# Minibinder variants against a Sphingomonas DUF6894 protein

The target was a DUF6894 domain-containing protein from Sphingomonas.

Target sequence: MPAYRFRLCTPDHVSHLSEQRELPDLRQAMIAAHGVARRVLRRHRLSTPLHGTLDIEDEAQQPVARILLTDLARQIS

Starting binder: MSLMRIELFHPEFGRITVVFVIRRDPARGVLIINETVTVNGRVRTARDTQSDRMSPFELALFLIDKFEENVAKLLAQ

Predicted structure:
Amino acid sequence: MPAYRFRLCTPDHVSHLSEQRELPDLRQAMIAAHGVARRVLRRHRLSTPLHGTLDIEDEAQQPVARILLTDLARQIS
Amino acid sequence: MSLMRIELFHPEFGRITVVFVIRRDPARGVLIINETVTVNGRVRTARDTQSDRMSPFELALFLIDKFEENVAKLLAQ
């Protein structure tokens, strides 16, 4: 089963979260990434928008998708 | 109004960008979802509606399904 790595990247290039899951395909990885983004946004203070990306990487650490976090807080909360 | 942006890194077509603009219509009890897929300057748009009682998880699944559909349609052109 393929492994996907989820990495939070901020404008200062600091990775705050690195998580790996074995998932059957990119669709399931995107669903899991959405869950990770929701957890990150719930922990963020809403006095300023969170600027950054959640990157999805394959087993070779190649980026396969990126979710921009700027507007997810408005959708989830 | 909410916005979600997803970038996919395709080995042949490079960066594919999908933007969802989500507007709430409380009078009709629906979410109006405008989707834009861009690759190499080519643009495909679509509009959809969903119940405004849709949970955040259900909405995420819908958006992932539409994202994959829109990318597949654009790449088939």

All structures and outcomes here were predicted by computer, not measured.

## 1. R5K and L8E

R5K and L8E, in the binder's first strand, were expected to reduce affinity. Neither this design nor the start could be placed reliably on the target, so contacts offered no explanation. The start remained the template, the best design so far.

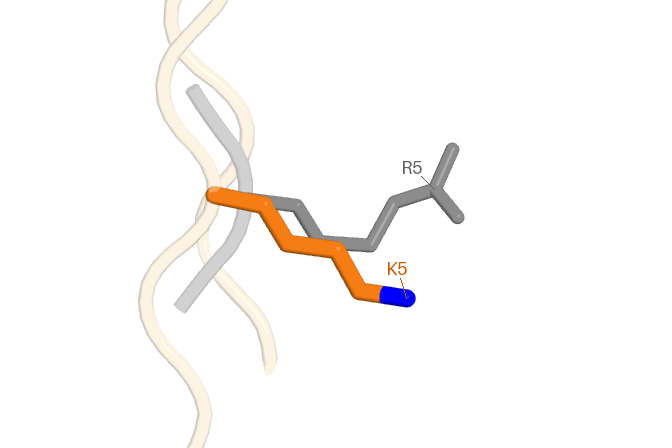
R5K, with the old binder overlaid on the new pose, old side chain gray and new orange; target residues, otherwise blue, are too distant to appear. Only one of the repeated predictions is pictured each time, with dashes for its possible hydrogen bonds; the text goes by what most predictions agree on, which may be fewer bonds.

## 2. I64L and D65Q

In the binder's helix, I64L and D65Q left predicted affinity about the same. Reshaping a hydrophobic side chain and removing a charge still gave no reliable pose, and neither mutation was kept.

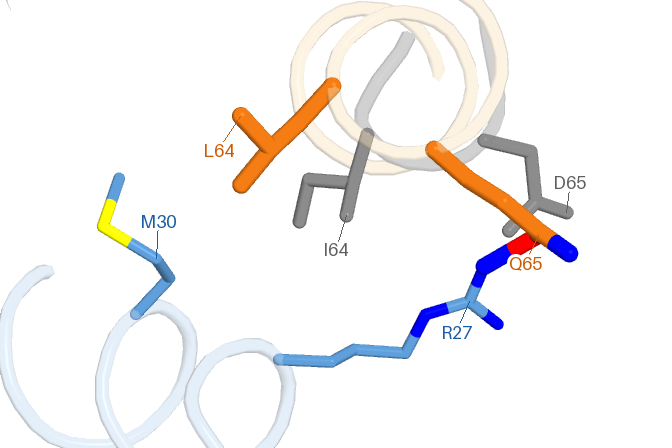
I64L and D65Q by target R27 and M30, with the old binder overlaid on the new pose.

## 3. R5L and F9L

Affinity was expected to fall with R5L and F9L. The first strand lost a positive charge and an aromatic ring, but without a dependable pose the cause stayed unclear.

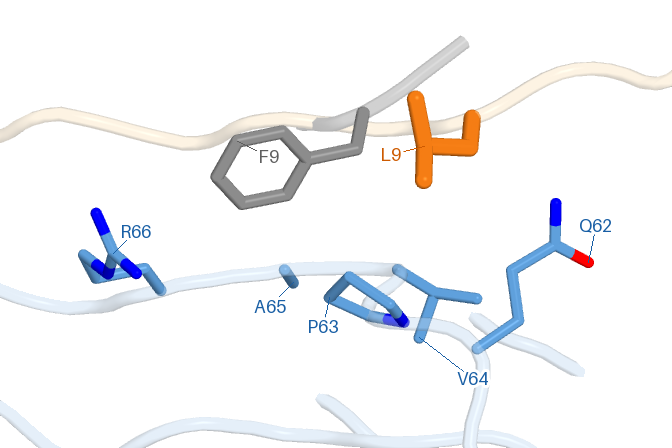
F9L beside target residues Q62 to R66.

## 4. L3T and E68F

L3T and E68F were expected to enhance affinity greatly, and this design became the template. The binder now had a well-defined pose, with its helix residue F68 against target L26, R27 and M30, while its strand residue T3 only grazed target T70. Replacing a carboxylate with a ring probably suited that largely nonpolar helical patch, although the pair did not separate the two effects.

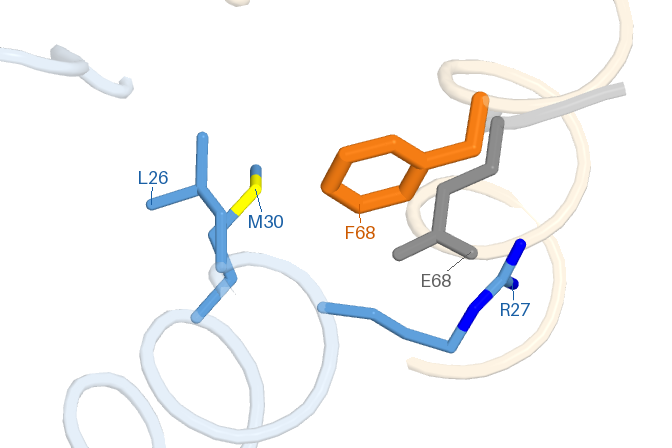
E68F with target L26, R27 and M30.

## 5. F9V and A60L

Combining F9V with A60L lowered predicted affinity. Binder V9 kept the backbone hydrogen bond and packing with target V64 but lost the ring's contacts with target P63 and A65. Binder A60 had rested on target H34, whereas L60 found no steady partner. The pose shifted, and binder F57 left target H34 and R38. Either mutation could have been responsible.

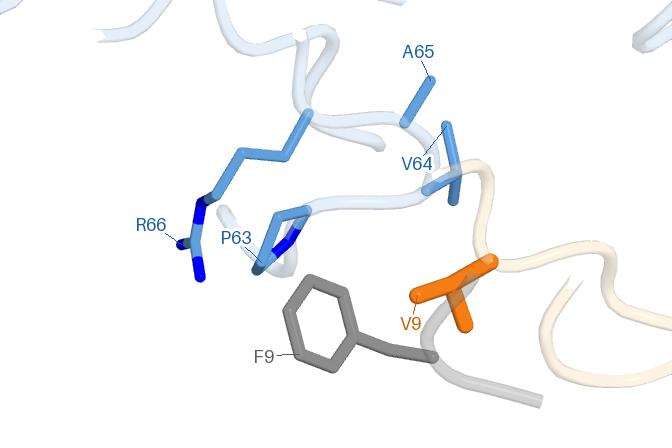
F9V beside target residues P63 to R66.

## 6. I64K

I64K alone was expected to reduce affinity sharply. Binder I64 had lain against target M30, and with lysine the pose became uncertain. Burying a charge against methionine was the likely cost.

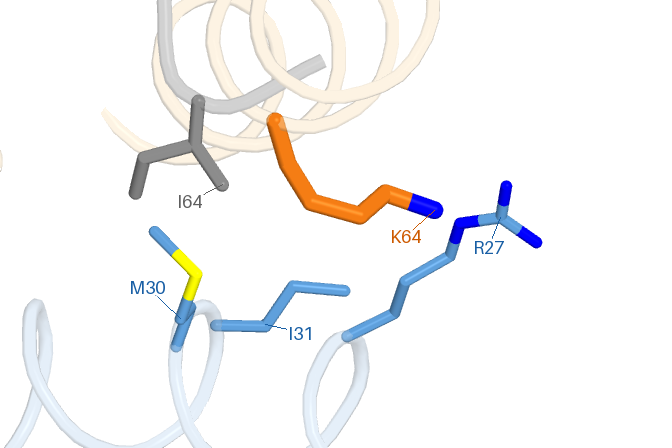
I64K with target R27, M30 and I31.

## 7. I64V and F68L

The prediction for I64V with F68L was reduced affinity. Binder V64 touched target R27 as well as M30, but binder L68 kept only R27, giving up target L26 and M30. As the pose shifted, binder I6 left target I67 and binder F57 left target H34. Shrinking two neighboring helix side chains together may have left this template's interface underfilled.

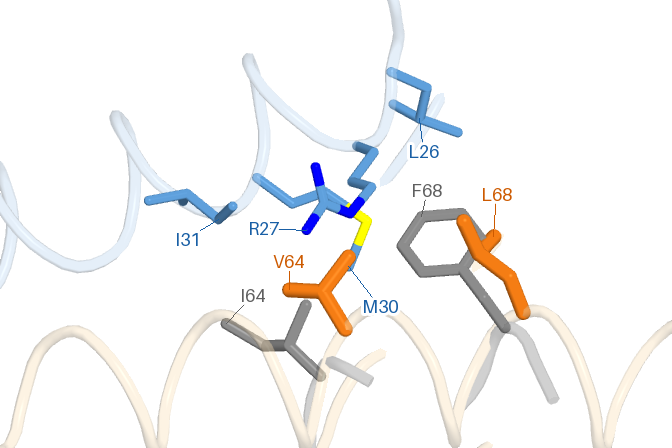
I64V and F68L with target L26, R27, M30 and I31.

## 8. L8F and D65R

L8F and D65R were expected to reduce affinity. Binder F8 packed against target L26, which leucine had only brushed. However, D65R replaced a salt bridge to target R27 with a glancing contact between like charges, and binder F57 lost target H34. The charge reversal was a plausible cause, though it was not tested alone.

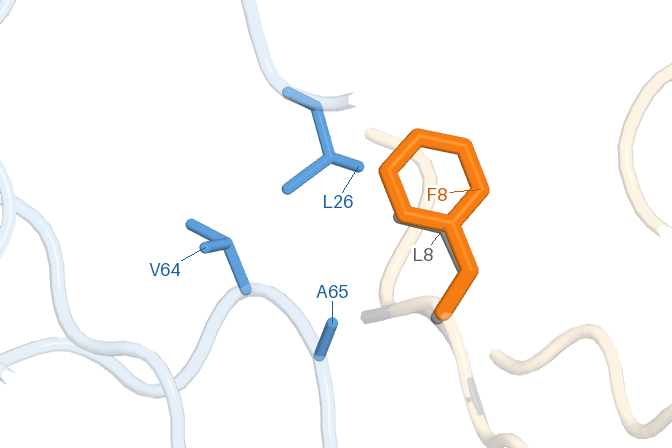
L8F with target L26, V64 and A65.

## 9. F68Q

With F68Q, predicted affinity dropped steeply. The ring had covered target L26, R27 and M30, and glutamine left no reliable pose. This single mutation suggested that the patch needed a nonpolar partner, and that merely removing the original glutamate's charge was insufficient.

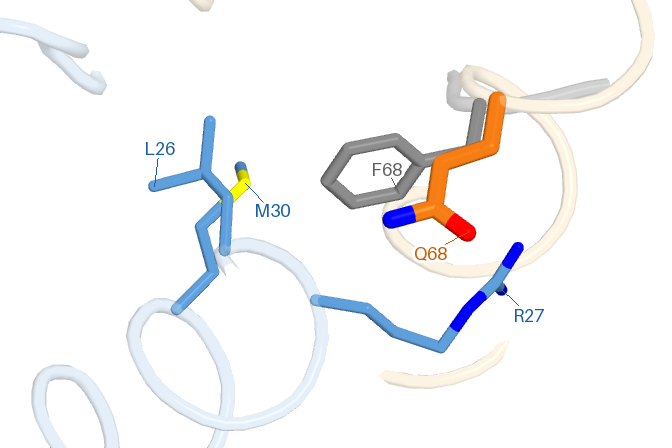
F68Q overlaid on the earlier pose, with target L26, R27 and M30.

## 10. E7L and F68A

E7L and F68A were expected to reduce affinity greatly, and the binder could no longer be placed with confidence. Binder E7 had made a backbone hydrogen bond to target R66, which leucine could in principle also make. Alanine could not cover the target helix as F68 had, making it the likelier cause in light of design 9.

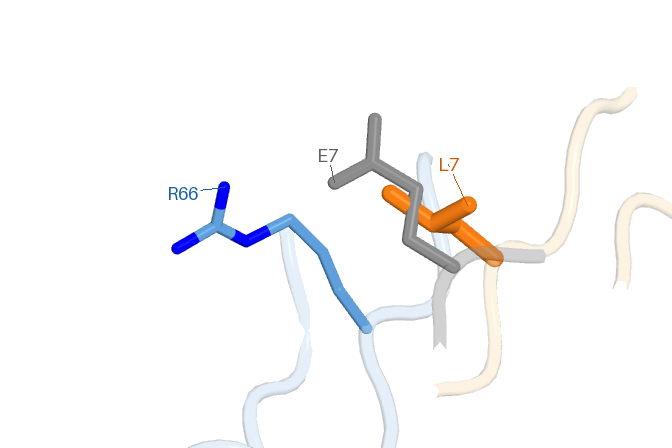
E7L beside target R66.

## 11. L8H and I64E

Pairing L8H with I64E brought a large predicted loss of affinity and an uncertain pose. Binder L8 had made only faint contacts, while binder I64 had packed against target M30. A charge at position 64 probably suited that surface poorly, as in design 6, though the histidine may have contributed.

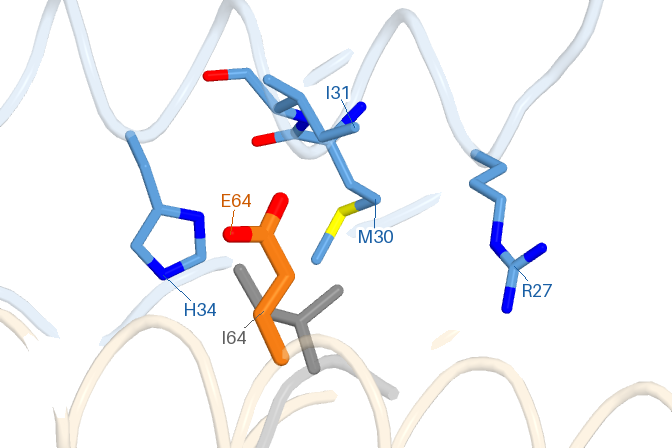
I64E with target R27, M30, I31 and H34.

## 12. F9W

F9W was expected to leave affinity essentially unchanged and was not kept. Tryptophan preserved the backbone hydrogen bond to target V64 and packed along target V64, A65 and R66 instead of P63, V64 and A65. Either ring apparently served. The pose shifted and binder F57 lost target H34 and R38, suggesting that those contacts were dispensable or compensated.

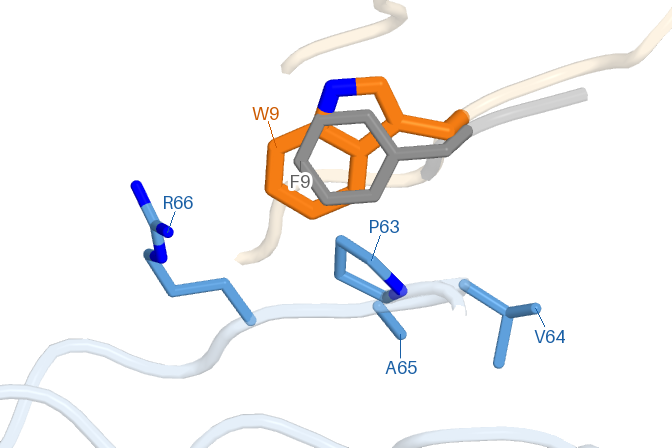
F9W beside target residues P63 to R66.

## 13. M4D and I64V

M4D and I64V were expected to enhance affinity, and both entered the template. Binder M4 had packed against target I67, whereas D4 hydrogen-bonded to target H34 and touched L72. Binder V64 reached target R27 and I31 in addition to M30.

In the shifted pose, binder T3 met target D71, binder R5 formed a salt bridge with that same aspartate, and binder I6 moved from target I67 to H34. Binder F57 left target H34 and R38. Since I64V had also appeared in the less favorable design 7, the gain may have depended on D4 or on retaining F68.

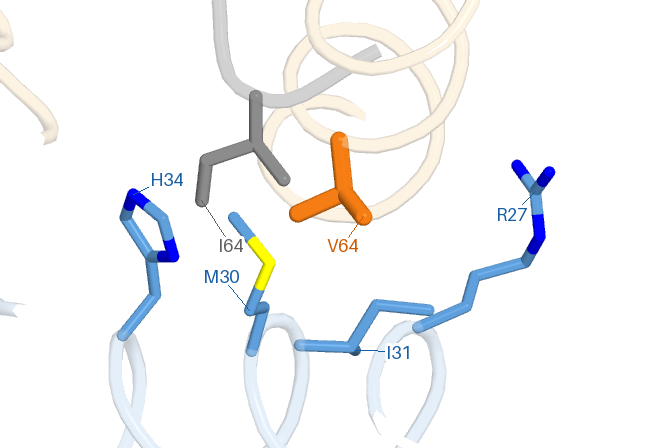
I64V with target R27, M30, I31 and H34.

## 14. R5K and V64M

For R5K with V64M, the expected reduction in affinity was large. The binder adopted a different pose, in which its M64 lay against target A37, L41 and L69, away from valine's patch. Binder K5 only skimmed target L68 and T70, without arginine's backbone hydrogen bond to target L68 or salt bridge to D71. Methionine may have been too long for the original site, but the effects were not separated.

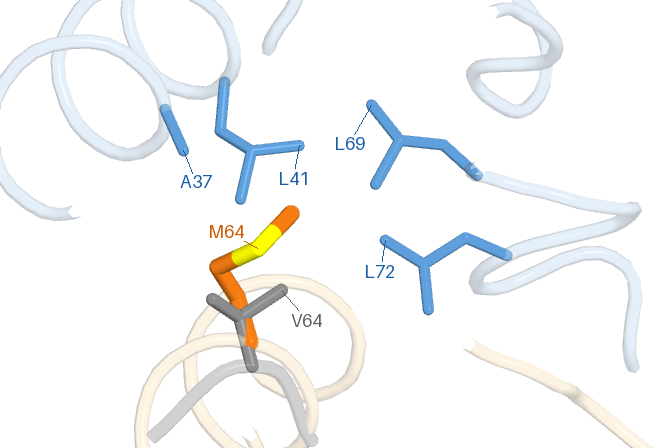
V64M by target A37, L41, L69 and L72, with the old binder overlaid on the new pose.

## 15. F9V

On its own, F9V was expected to reduce affinity. Binder F9 had spanned target P63 to R66. In the different pose that resulted, valine lacked this packing, and its backbone bonded to target R66 instead of V64. A broad aromatic side chain seemed to help hold the paired strands in register.

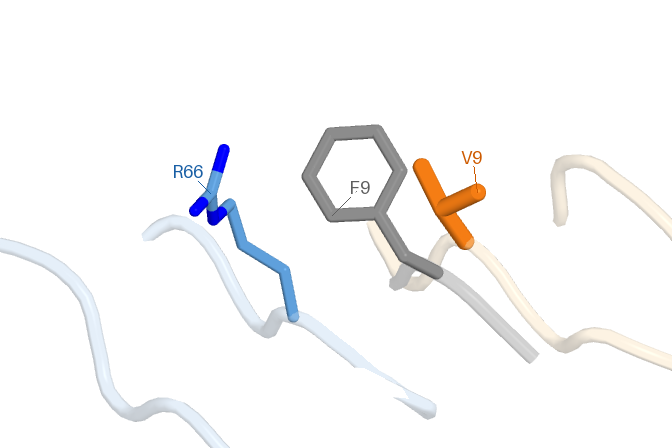
F9V by target R66, with the old binder overlaid on the new pose.

## 16. F67M

The helix mutation F67M enhanced predicted affinity and was carried into the template. Both side chains packed against target M30. Elsewhere, binder E7 gained a salt bridge to target R66, while binder F68 lost contact with target M30. Flexible methionine may have let the binder settle more comfortably, though the local contacts did not explain the gain.

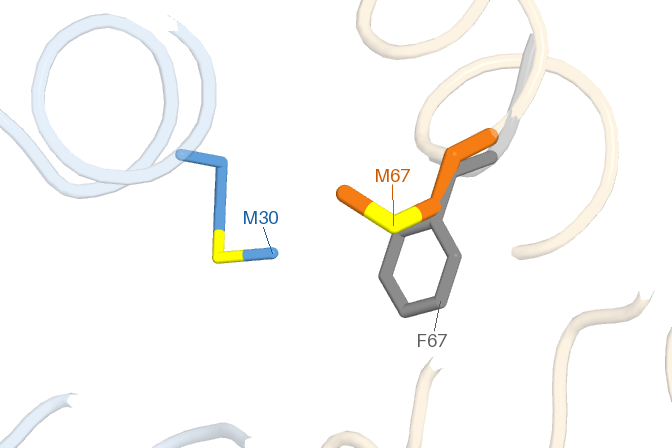
F67M beside target M30.

## 17. S2G and L8F

S2G and L8F together were expected to reduce affinity. Binder position 2 merely traded a faint contact with target I76 for one with Q75. Binder F8 packed against target L26, M30 and A65, where leucine had made little contact, and binder I6 and F68 both gained target M30. These added contacts did not account for the loss. Crowding by the ring or a looser strand with glycine were both possible.

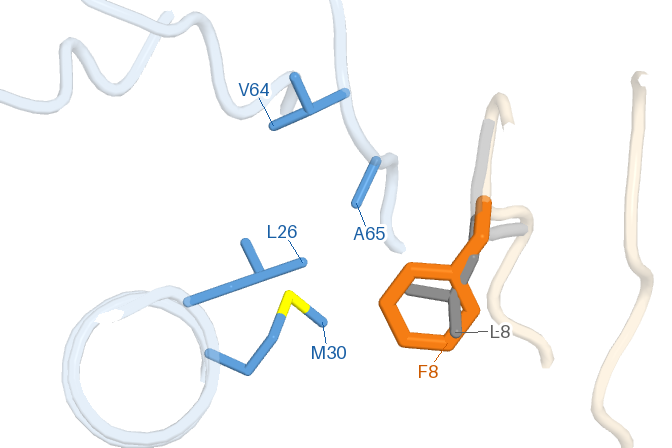
L8F with target L26, M30, V64 and A65.

## 18. P56N and M67W

P56N and M67W cut predicted affinity severely. Binder P56 had rested on target R38, but N56 met target Q75 in a shifted pose, and binder W67 had no steady contact to replace target M30. Binder D4 lost its hydrogen bond to target H34, and binder E7 its packing against target R66 and L68. New contacts from binder F57 and L61 apparently did not compensate. Losing proline's rigidity or adding tryptophan's bulk could have displaced the helix.

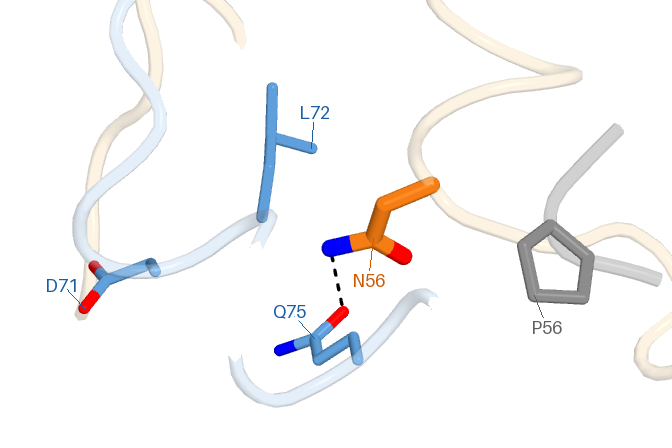
P56N by target D71, L72 and Q75, with the old binder overlaid on the new pose.

## 19. T3I and F68L

T3I with F68L made no appreciable difference to expected affinity, so the template stayed. Binder I3 touched target D71 as threonine had, and binder L68 kept target R27 but lost L26. Leucine seemed tolerable in this setting, unlike in design 7, although I3 may have offset a loss.

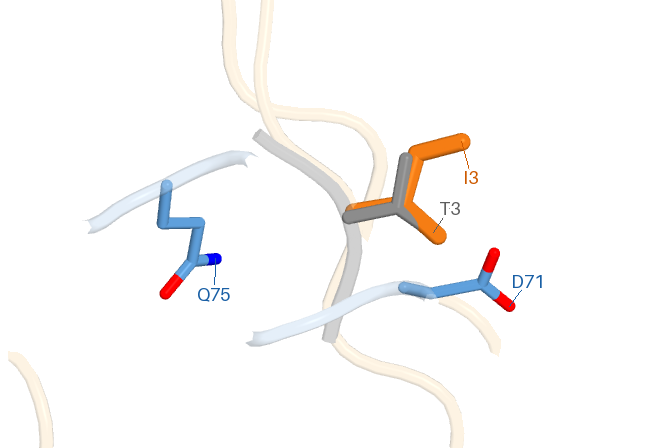
T3I with target D71 and Q75.

## What the predictions favored

Design 16 was the best overall, with far higher predicted affinity than the start. It carried L3T, M4D, I64V, F67M and E68F.

Final binder: MSTDRIELFHPEFGRITVVFVIRRDPARGVLIINETVTVNGRVRTARDTQSDRMSPFELALFLVDKMFENVAKLLAQ

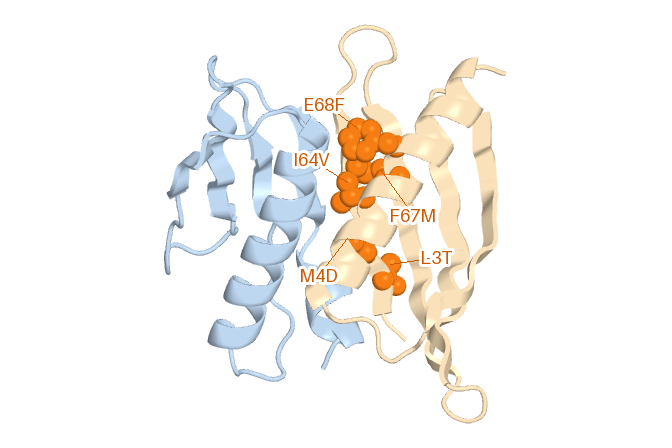
The final complex, target pale blue and binder pale orange, with side chains that differ from the start as orange spheres.

The predictions favored a binder strand whose R5, E7 and F9 paired through backbone hydrogen bonds with target L68, R66 and V64, respectively. Position 9 did best with an aromatic ring. Complementary polar side chains accompanied this pairing, though none was tested alone: binder D4 with target H34, binder R5 with target D71, and binder E7 with target R66.

On the binder's helix, they favored a nonpolar face against target L26, R27, M30 and I31, with compact valine at 64, methionine at 67, and phenylalanine or, in some settings, leucine at 68. Around it, binder D65 formed a salt bridge with target R27, binder F57 and L61 covered target I31, and binder P56 and A60 met target R38 and H34.

The predictions argued most directly against charge at binder position 64, glutamine at 68 and valine at 9. Arginine at 65, alanine at 68 and larger side chains at 8, 60, 64 or 67 also fared poorly, but that evidence came from paired mutations.